# Mutants of a minibinder against a DUF3168 domain-containing protein

The target is a DUF3168 domain-containing protein.

Target sequence: MFEITTDYFAAQNPLKQALEQVPGIKRVYLSDELANVKEDVQTTPSIHLMYYGDNLPESKNAGHLMQLTQTWIVVLVVRKQDTNAGEHITNIIRAMAGKVLNGTGPWLRVNTPAKPQFTKGHAYYPLAFTCQMRLKGAL

Starting binder sequence: SDPNLEALRSMQALGAKIAKKVRNGEKVTGFEYPMYKLLFQMVKSRHGTVPDDLQALMAELDRRFQ

Predicted structure:
Amino acid sequence: MFEITTDYFAAQNPLKQALEQVPGIKRVYLSDELANVKEDVQTTPSIHLMYYGDNLPESKNAGHLMQLTQTWIVVLVVRKQDTNAGEHITNIIRAMAGKVLNGTGPWLRVNTPAKPQFTKGHAYYPLAFTCQMRLKGAL
Amino acid sequence: SDPNLEALRSMQALGAKIAKKVRNGEKVTGFEYPMYKLLFQMVKSRHGTVPDDLQALMAELDRRFQ
């Protein structure tokens, strides 16, 4: 089980590294890059990795350890004319669903809290995954 | 601070850039709009509501990209 010690978002970089290995994916952007991504140089096919939120199930240990679930959003971005969008979606799901990735996971695919978006040039396909984690209580 | 506000913080950061562009008469890009809209949906799904200023910007962007 992945353990959070100091950085609540510590799963981000291990997950980014694993997603960079998905066949056909050219780049994985983090959410802190969103305001700085330039229109004409966006790499595709690409992923934008974002934290959605957590769910705090019933505590098993009073104040020492907290089990929780984090939900992360994987947004696939492809050119609108890319006929391989379905293959890229499948590759991401196969790479993540039920998998342990660089110490994170196993990841569970869940209902995505956002709809696909389409522009003149690009298509944006959001996927959602959860991972059970452990946070040590304050001492 | 509350980690469940991280999607909202991301939305606020992108929204500030977009709002500056709107005030200056600059073009909002085909990346900025769909990403802002995805964040809007995530925040609304997570929290049930979106702050009024961010909601107003979403409505303005929807009008521009219609």

Every structure and outcome here is a computed prediction, and none is a laboratory measurement.

1. With the starting design as the baseline, L38W enlarges a leucine in binder helix 2 that rests against target V75, Q117 and P126. This mutant is predicted to perform far worse than the baseline, and it cannot be placed on the target with confidence. The likely trouble is size, since an indole needs much more room than a leucine side chain.

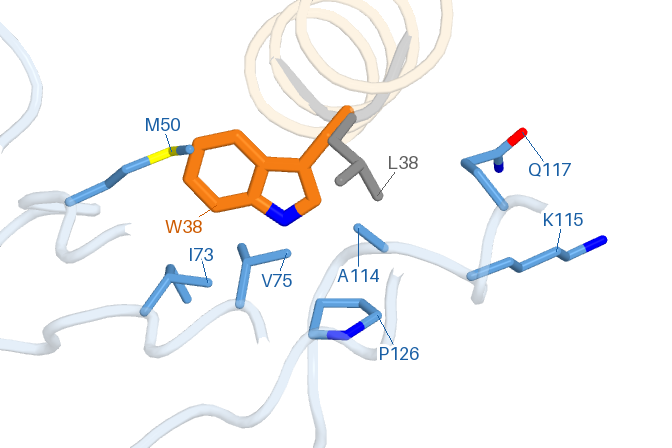
L38W overlaid on the baseline pose, with the old side chain in gray, the new one in orange and target residues including V75, Q117 and P126 in blue. The close-ups each come from a single predicted structure, whose polar contacts are dashed; the text counts only contacts that most of the models share.

2. Q41L replaces a helix 2 glutamine that touches target A114 and hydrogen bonds to the backbone of target K115. Here predicted binding gets much worse, and no reliable binding mode emerges. Leucine has similar bulk but no amide, so it probably leaves that stretch of target backbone without a polar partner.

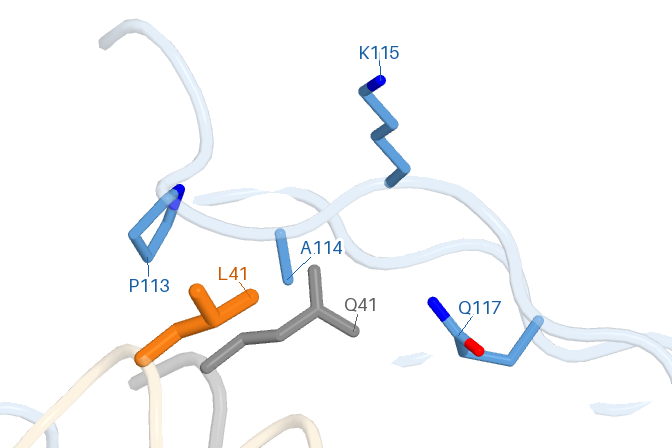
Q41L beside target P113, A114, K115 and Q117.

3. Q41G removes the same side chain from its place against target A114 and K115. The predicted affinity trails that of the baseline. Glycine only grazes target P113, although the backbone of binder G30 gains a hydrogen bond to target E39. Both mutations at position 41 suggest that the amide matters, and a gap seems less disruptive than a hydrophobic substitute.

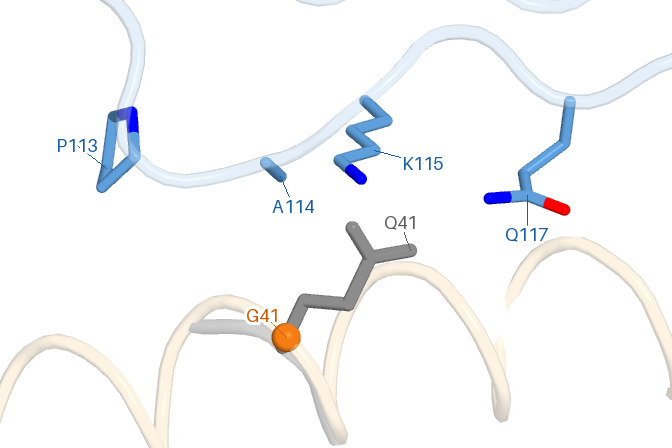
Q41G with target P113, A114, K115 and Q117.

4. K17Y puts an aromatic ring in binder helix 1, where the lysine lies against target A35 and hydrogen bonds to its backbone. With tyrosine in place, modelled binding falls. The packing on A35 survives but the hydrogen bond does not, presumably because a rigid ring cannot steer its hydroxyl to the spot that a flexible lysine reaches.

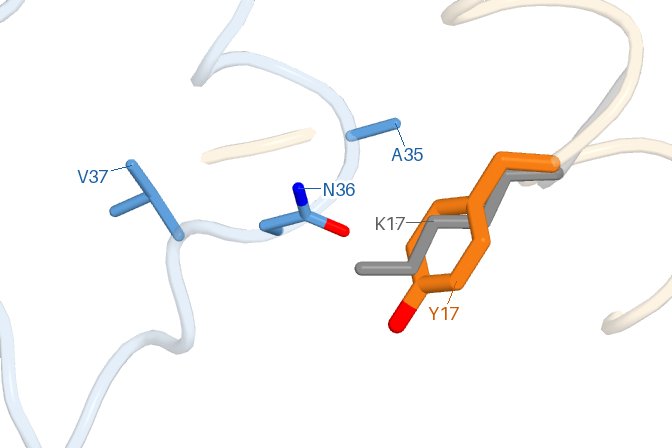
K17Y next to target A35, N36 and V37.

5. N4G strips the side chain from a helix 1 asparagine that hydrogen bonds to both the backbone and the side chain of target D54. Against the target, this mutant is expected to do worse than the baseline. Glycine makes no lasting contact. The lost hydrogen bonds are the simplest explanation, and glycine may also loosen the start of the helix.

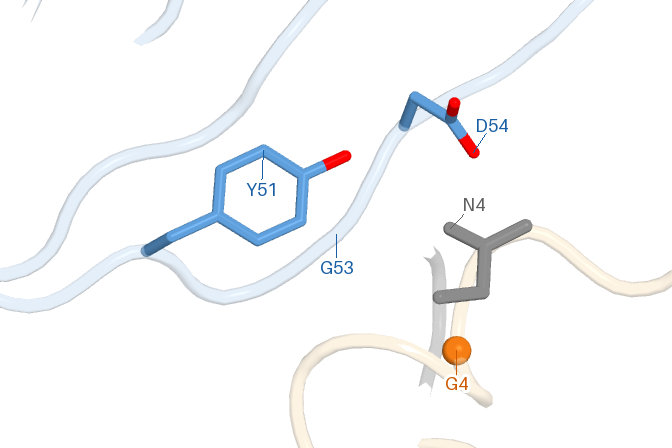
N4G near target Y51, G53 and D54.

6. A13R introduces a long, charged side chain at a helix 1 position that has no consistent contact with the target. Predicted binding gets better, and A13R is carried forward in the new baseline. The arginine finds no regular partner on the target either, so the contacts do not explain the gain. Longer-range electrostatics or an effect on the binder's own fold is possible.

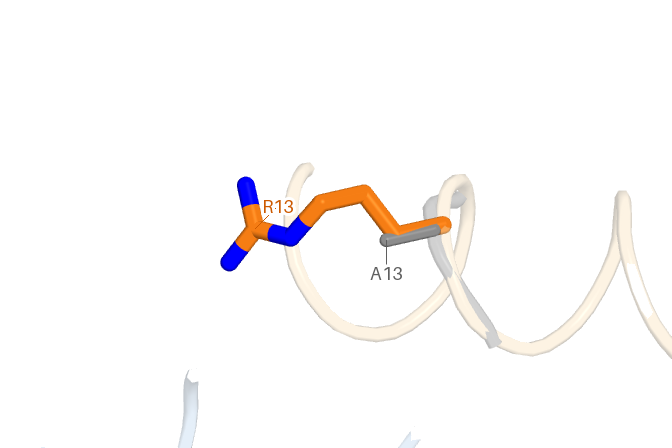
A13R on the binder, with no target residue near enough to draw.

7. M35V shortens a helix 2 methionine that, in this baseline, nestles against target H48, M50 and Y124. The computed affinity falls far short of the baseline's. Valine touches only target L34. Binder G30 also loses its backbone hydrogen bond to target Y124 and binder P34 leaves target Q117, while binder R46 adds packing on target D54. Valine probably lacks the necessary reach, and its branched shape may disturb how the helix sits.

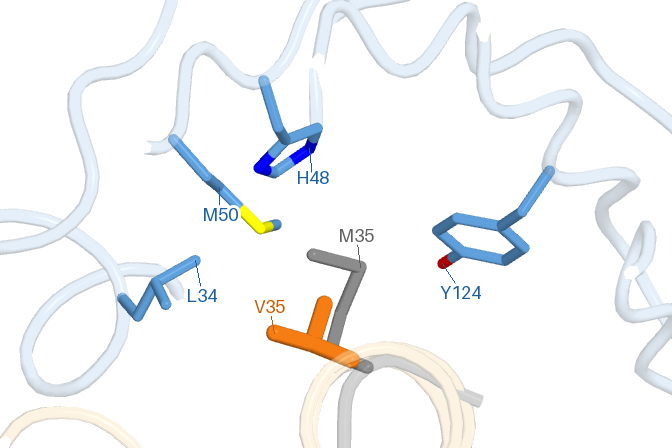
M35V among target L34, H48, M50 and Y124.

8. P34L puts a larger side chain in place of the helix 2 proline that meets target Q117, T119 and Y124. With this mutation, predicted binding drops sharply, and the binder's placement becomes uncertain. A plausible reading is that the helix runs too close to the target here to accommodate leucine.

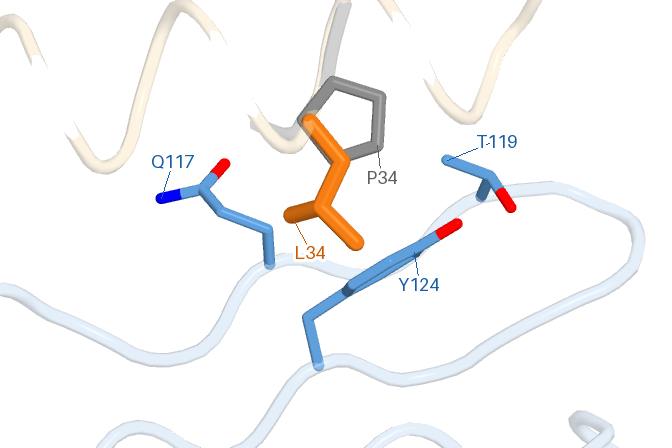
P34L overlaid on the baseline pose, with target Q117, T119 and Y124.

9. P3A changes the proline near the start of helix 1, which leans on target Y8 and F9. The mutant is predicted to perform worse than the baseline. Alanine still touches those aromatic residues, but binder N4 loses its hydrogen bond to the target D54 backbone, and binder P34 parts from target Q117. Proline's rigidity may help to position the neighbouring asparagine.

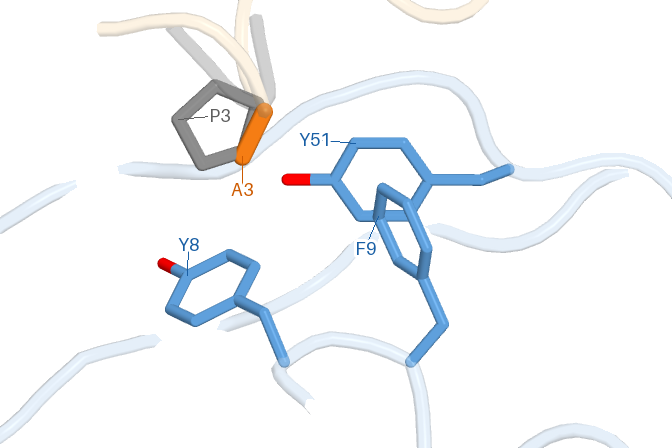
P3A alongside target Y8, F9 and Y51.

10. F31L removes a helix 2 aromatic ring surrounded by target L34, V37, Q42, H48 and Y124. In this case modelled binding gets worse. Leucine keeps target V37, H48 and Y124 but trades L34 and Q42 for K38 and E39. Binder L14 now touches target A35 and binder K17 hydrogen bonds to target N36, while the links from binder G30 to target Y124 and from binder P34 to target Q117 disappear. The broad, flat ring likely fills this site in a way that the new contacts cannot replace.

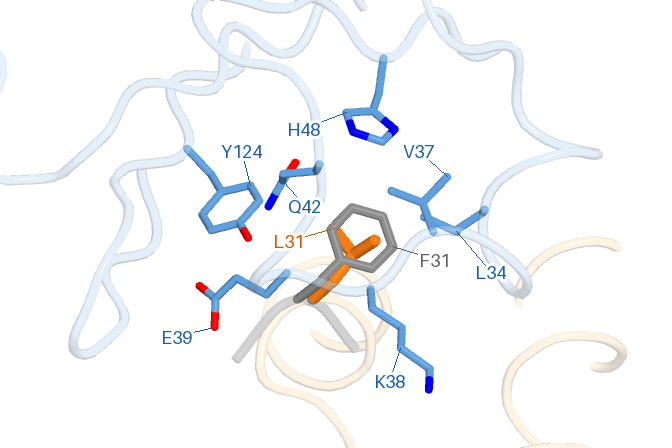
F31L amid target L34, V37, K38, E39, Q42, H48 and Y124.

11. P34A returns to the binder proline lying against target Q117, T119 and Y124. The predicted affinity exceeds that of the baseline, so P34A joins A13R. Alanine touches only target Y124; binder G30 loses its hydrogen bond to that tyrosine, and binder F31 no longer meets target L34. The contacts alone therefore do not account for the gain. Alanine may favor a more regular helix while staying small enough for a space that apparently excludes leucine.

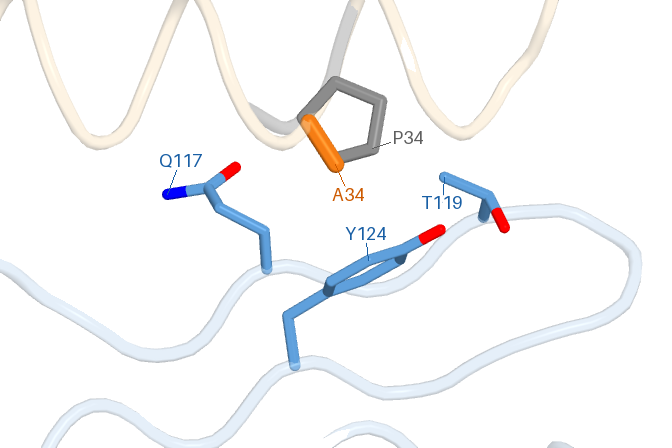
P34A facing target Q117, T119 and Y124.

12. L38I moves the branch point of the binder leucine that sits on target V75, Q117 and P126. With isoleucine in place, computed binding rises, and the baseline now carries A13R, P34A and L38I. Isoleucine keeps V75 and Q117 but lets go of P126, and the adjacent binder L39 settles onto target M50. Taken with the tryptophan result, this suggests a site suited to a medium-sized aliphatic group, whose exact shape affects how its neighbour packs.

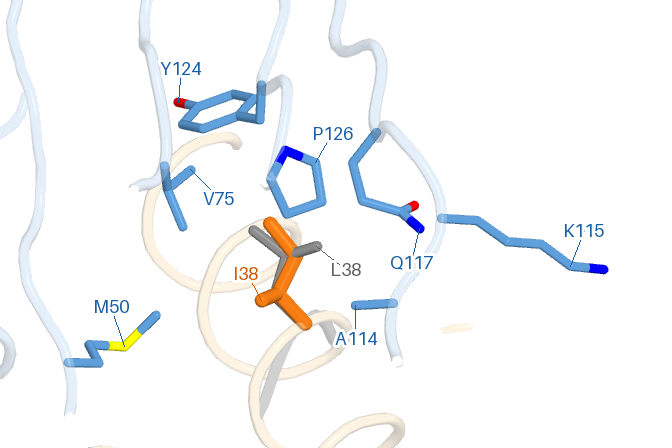
L38I with surrounding target residues, including M50, V75, Q117 and P126.

13. K17R keeps the positive charge of the binder lysine that touches target A35 and bonds to its backbone. This mutant is predicted to perform on par with the baseline, so lysine stays. Arginine preserves those contacts and adds a hydrogen bond to the backbone of target V37. Given the tyrosine result, a flexible donor that reaches A35 seems to be sufficient.

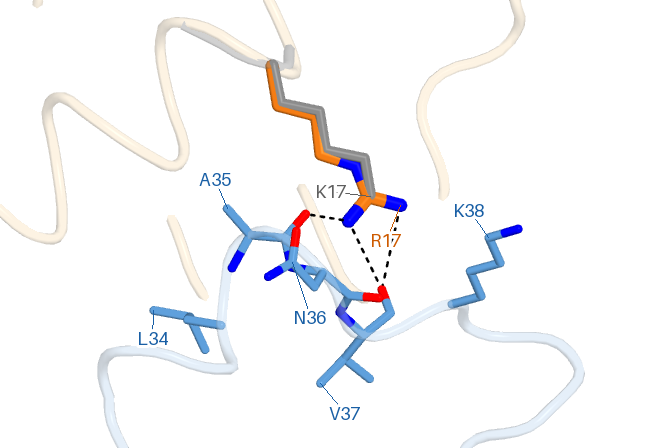
K17R beside target L34, A35, N36, V37 and K38.

14. A7L extends a helix 1 alanine that only brushes target Y51. Predicted binding stays about where it was, and the mutation is not kept. Leucine reaches target Y52, binder I38 picks up target P126, and binder M42 picks up target P113. However, binder N4 loses its hydrogen bonds to target D54, so the added packing and the lost polar contacts may cancel.

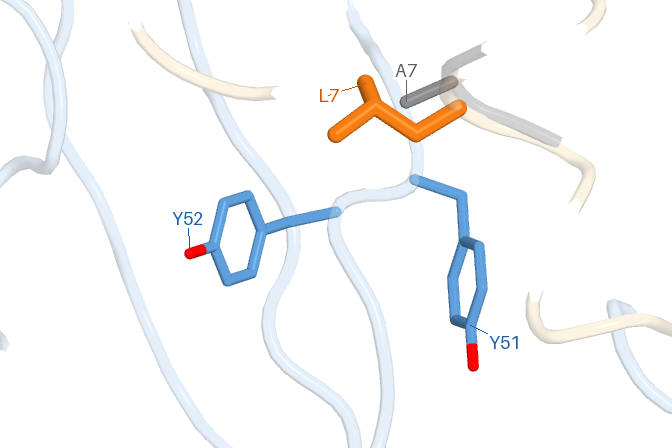
A7L next to target Y51 and Y52.

15. K37S shortens a helix 2 lysine that lies along target Q117. The expected affinity roughly equals that of the baseline, which is left unchanged. Serine still touches Q117 and now hydrogen bonds to it. Either the lysine's length and charge matter little, or the new bond makes up for their loss.

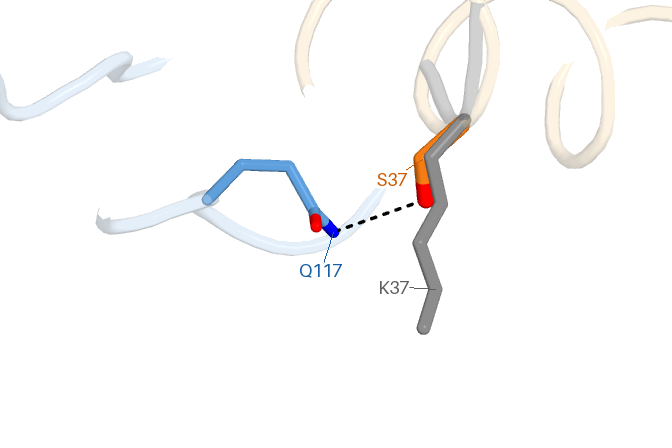
K37S with target Q117.

16. M35A cuts back the binder methionine that now contacts target L34, H48, M50 and Y124. With alanine there, predicted binding falls. The methyl group makes no persistent contact, and binder L39 comes away from target M50. As with valine, the likely cause is a side chain too short to fill this largely hydrophobic site.

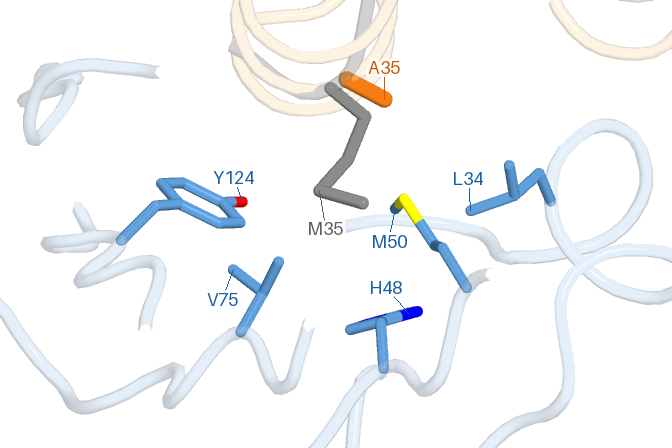
M35A among target L34, H48, M50, V75 and Y124.

17. E6M replaces a helix 1 glutamate that rests on target F9 and Y51. The mutant is predicted to do about as well as the baseline and is not carried forward. Methionine meets the same aromatic residues, and binder N4 gains a hydrogen bond to target Y51. Position 6 probably contributes through the length of its side chain more than through its charge.

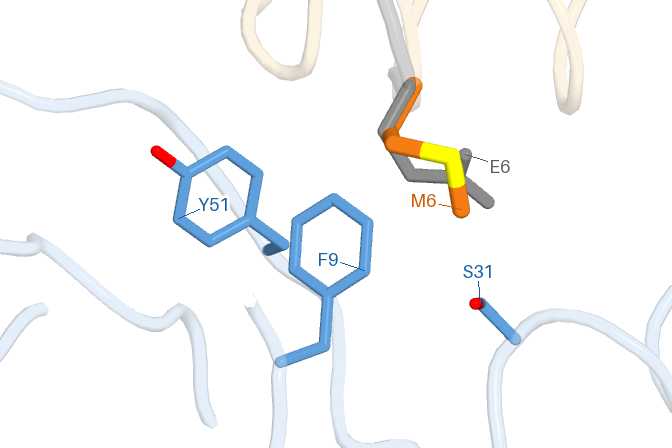
E6M near target F9, S31 and Y51.

The best design of the series carries A13R, P34A and L38I. It is predicted to bind far better than the starting design, and its interface is modelled with confidence.

Final binder sequence: SDPNLEALRSMQRLGAKIAKKVRNGEKVTGFEYAMYKILFQMVKSRHGTVPDDLQALMAELDRRFQ

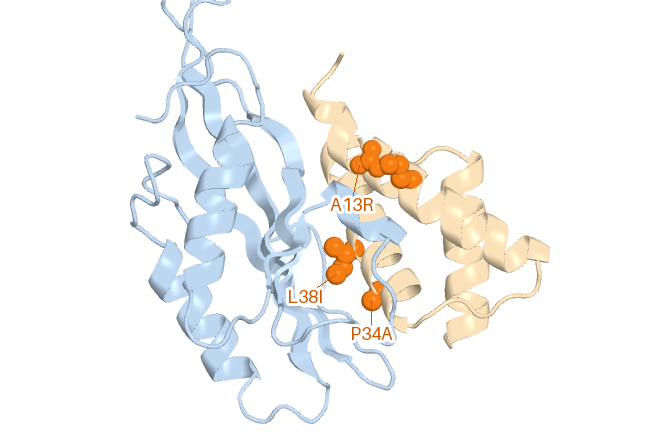
The whole final complex, with the target in pale blue, the binder in pale orange and the side chains that differ from the start as orange spheres.

The predictions favor a binder whose helix 2 lays closely fitted hydrophobic side chains across the target's strands. That means an aromatic ring at binder position 31 against target V37, H48 and Y124, and a long, flexible methionine at 35 against target H48, M50 and Y124. Alanine is the best residue tried at 34, and isoleucine the best at 38. Binder L39 and M42 extend this surface around target M50, though neither is varied here.

Around that core, the predictions favor polar side chains that reach the target's backbone: binder Q41 to target K115, binder N4 to target D54, and lysine or arginine at binder position 17 to target A35. Binder S45 and R46 add polar contacts with target Y52, and R46 forms a salt bridge with target D54, but their importance is untested. Proline is preferred to alanine at binder position 3, and arginine to alanine at 13, while positions 6, 7 and 37 tolerate the mutations tried.

The changes to avoid, on these predictions, are extra bulk at binder positions 34 and 38, smaller side chains at 31 and 35, and residues at 4, 17 and 41 that give up the hydrogen bonds there. Added contacts do not by themselves raise predicted affinity, which appears to depend more on each side chain having the size and shape that its site allows.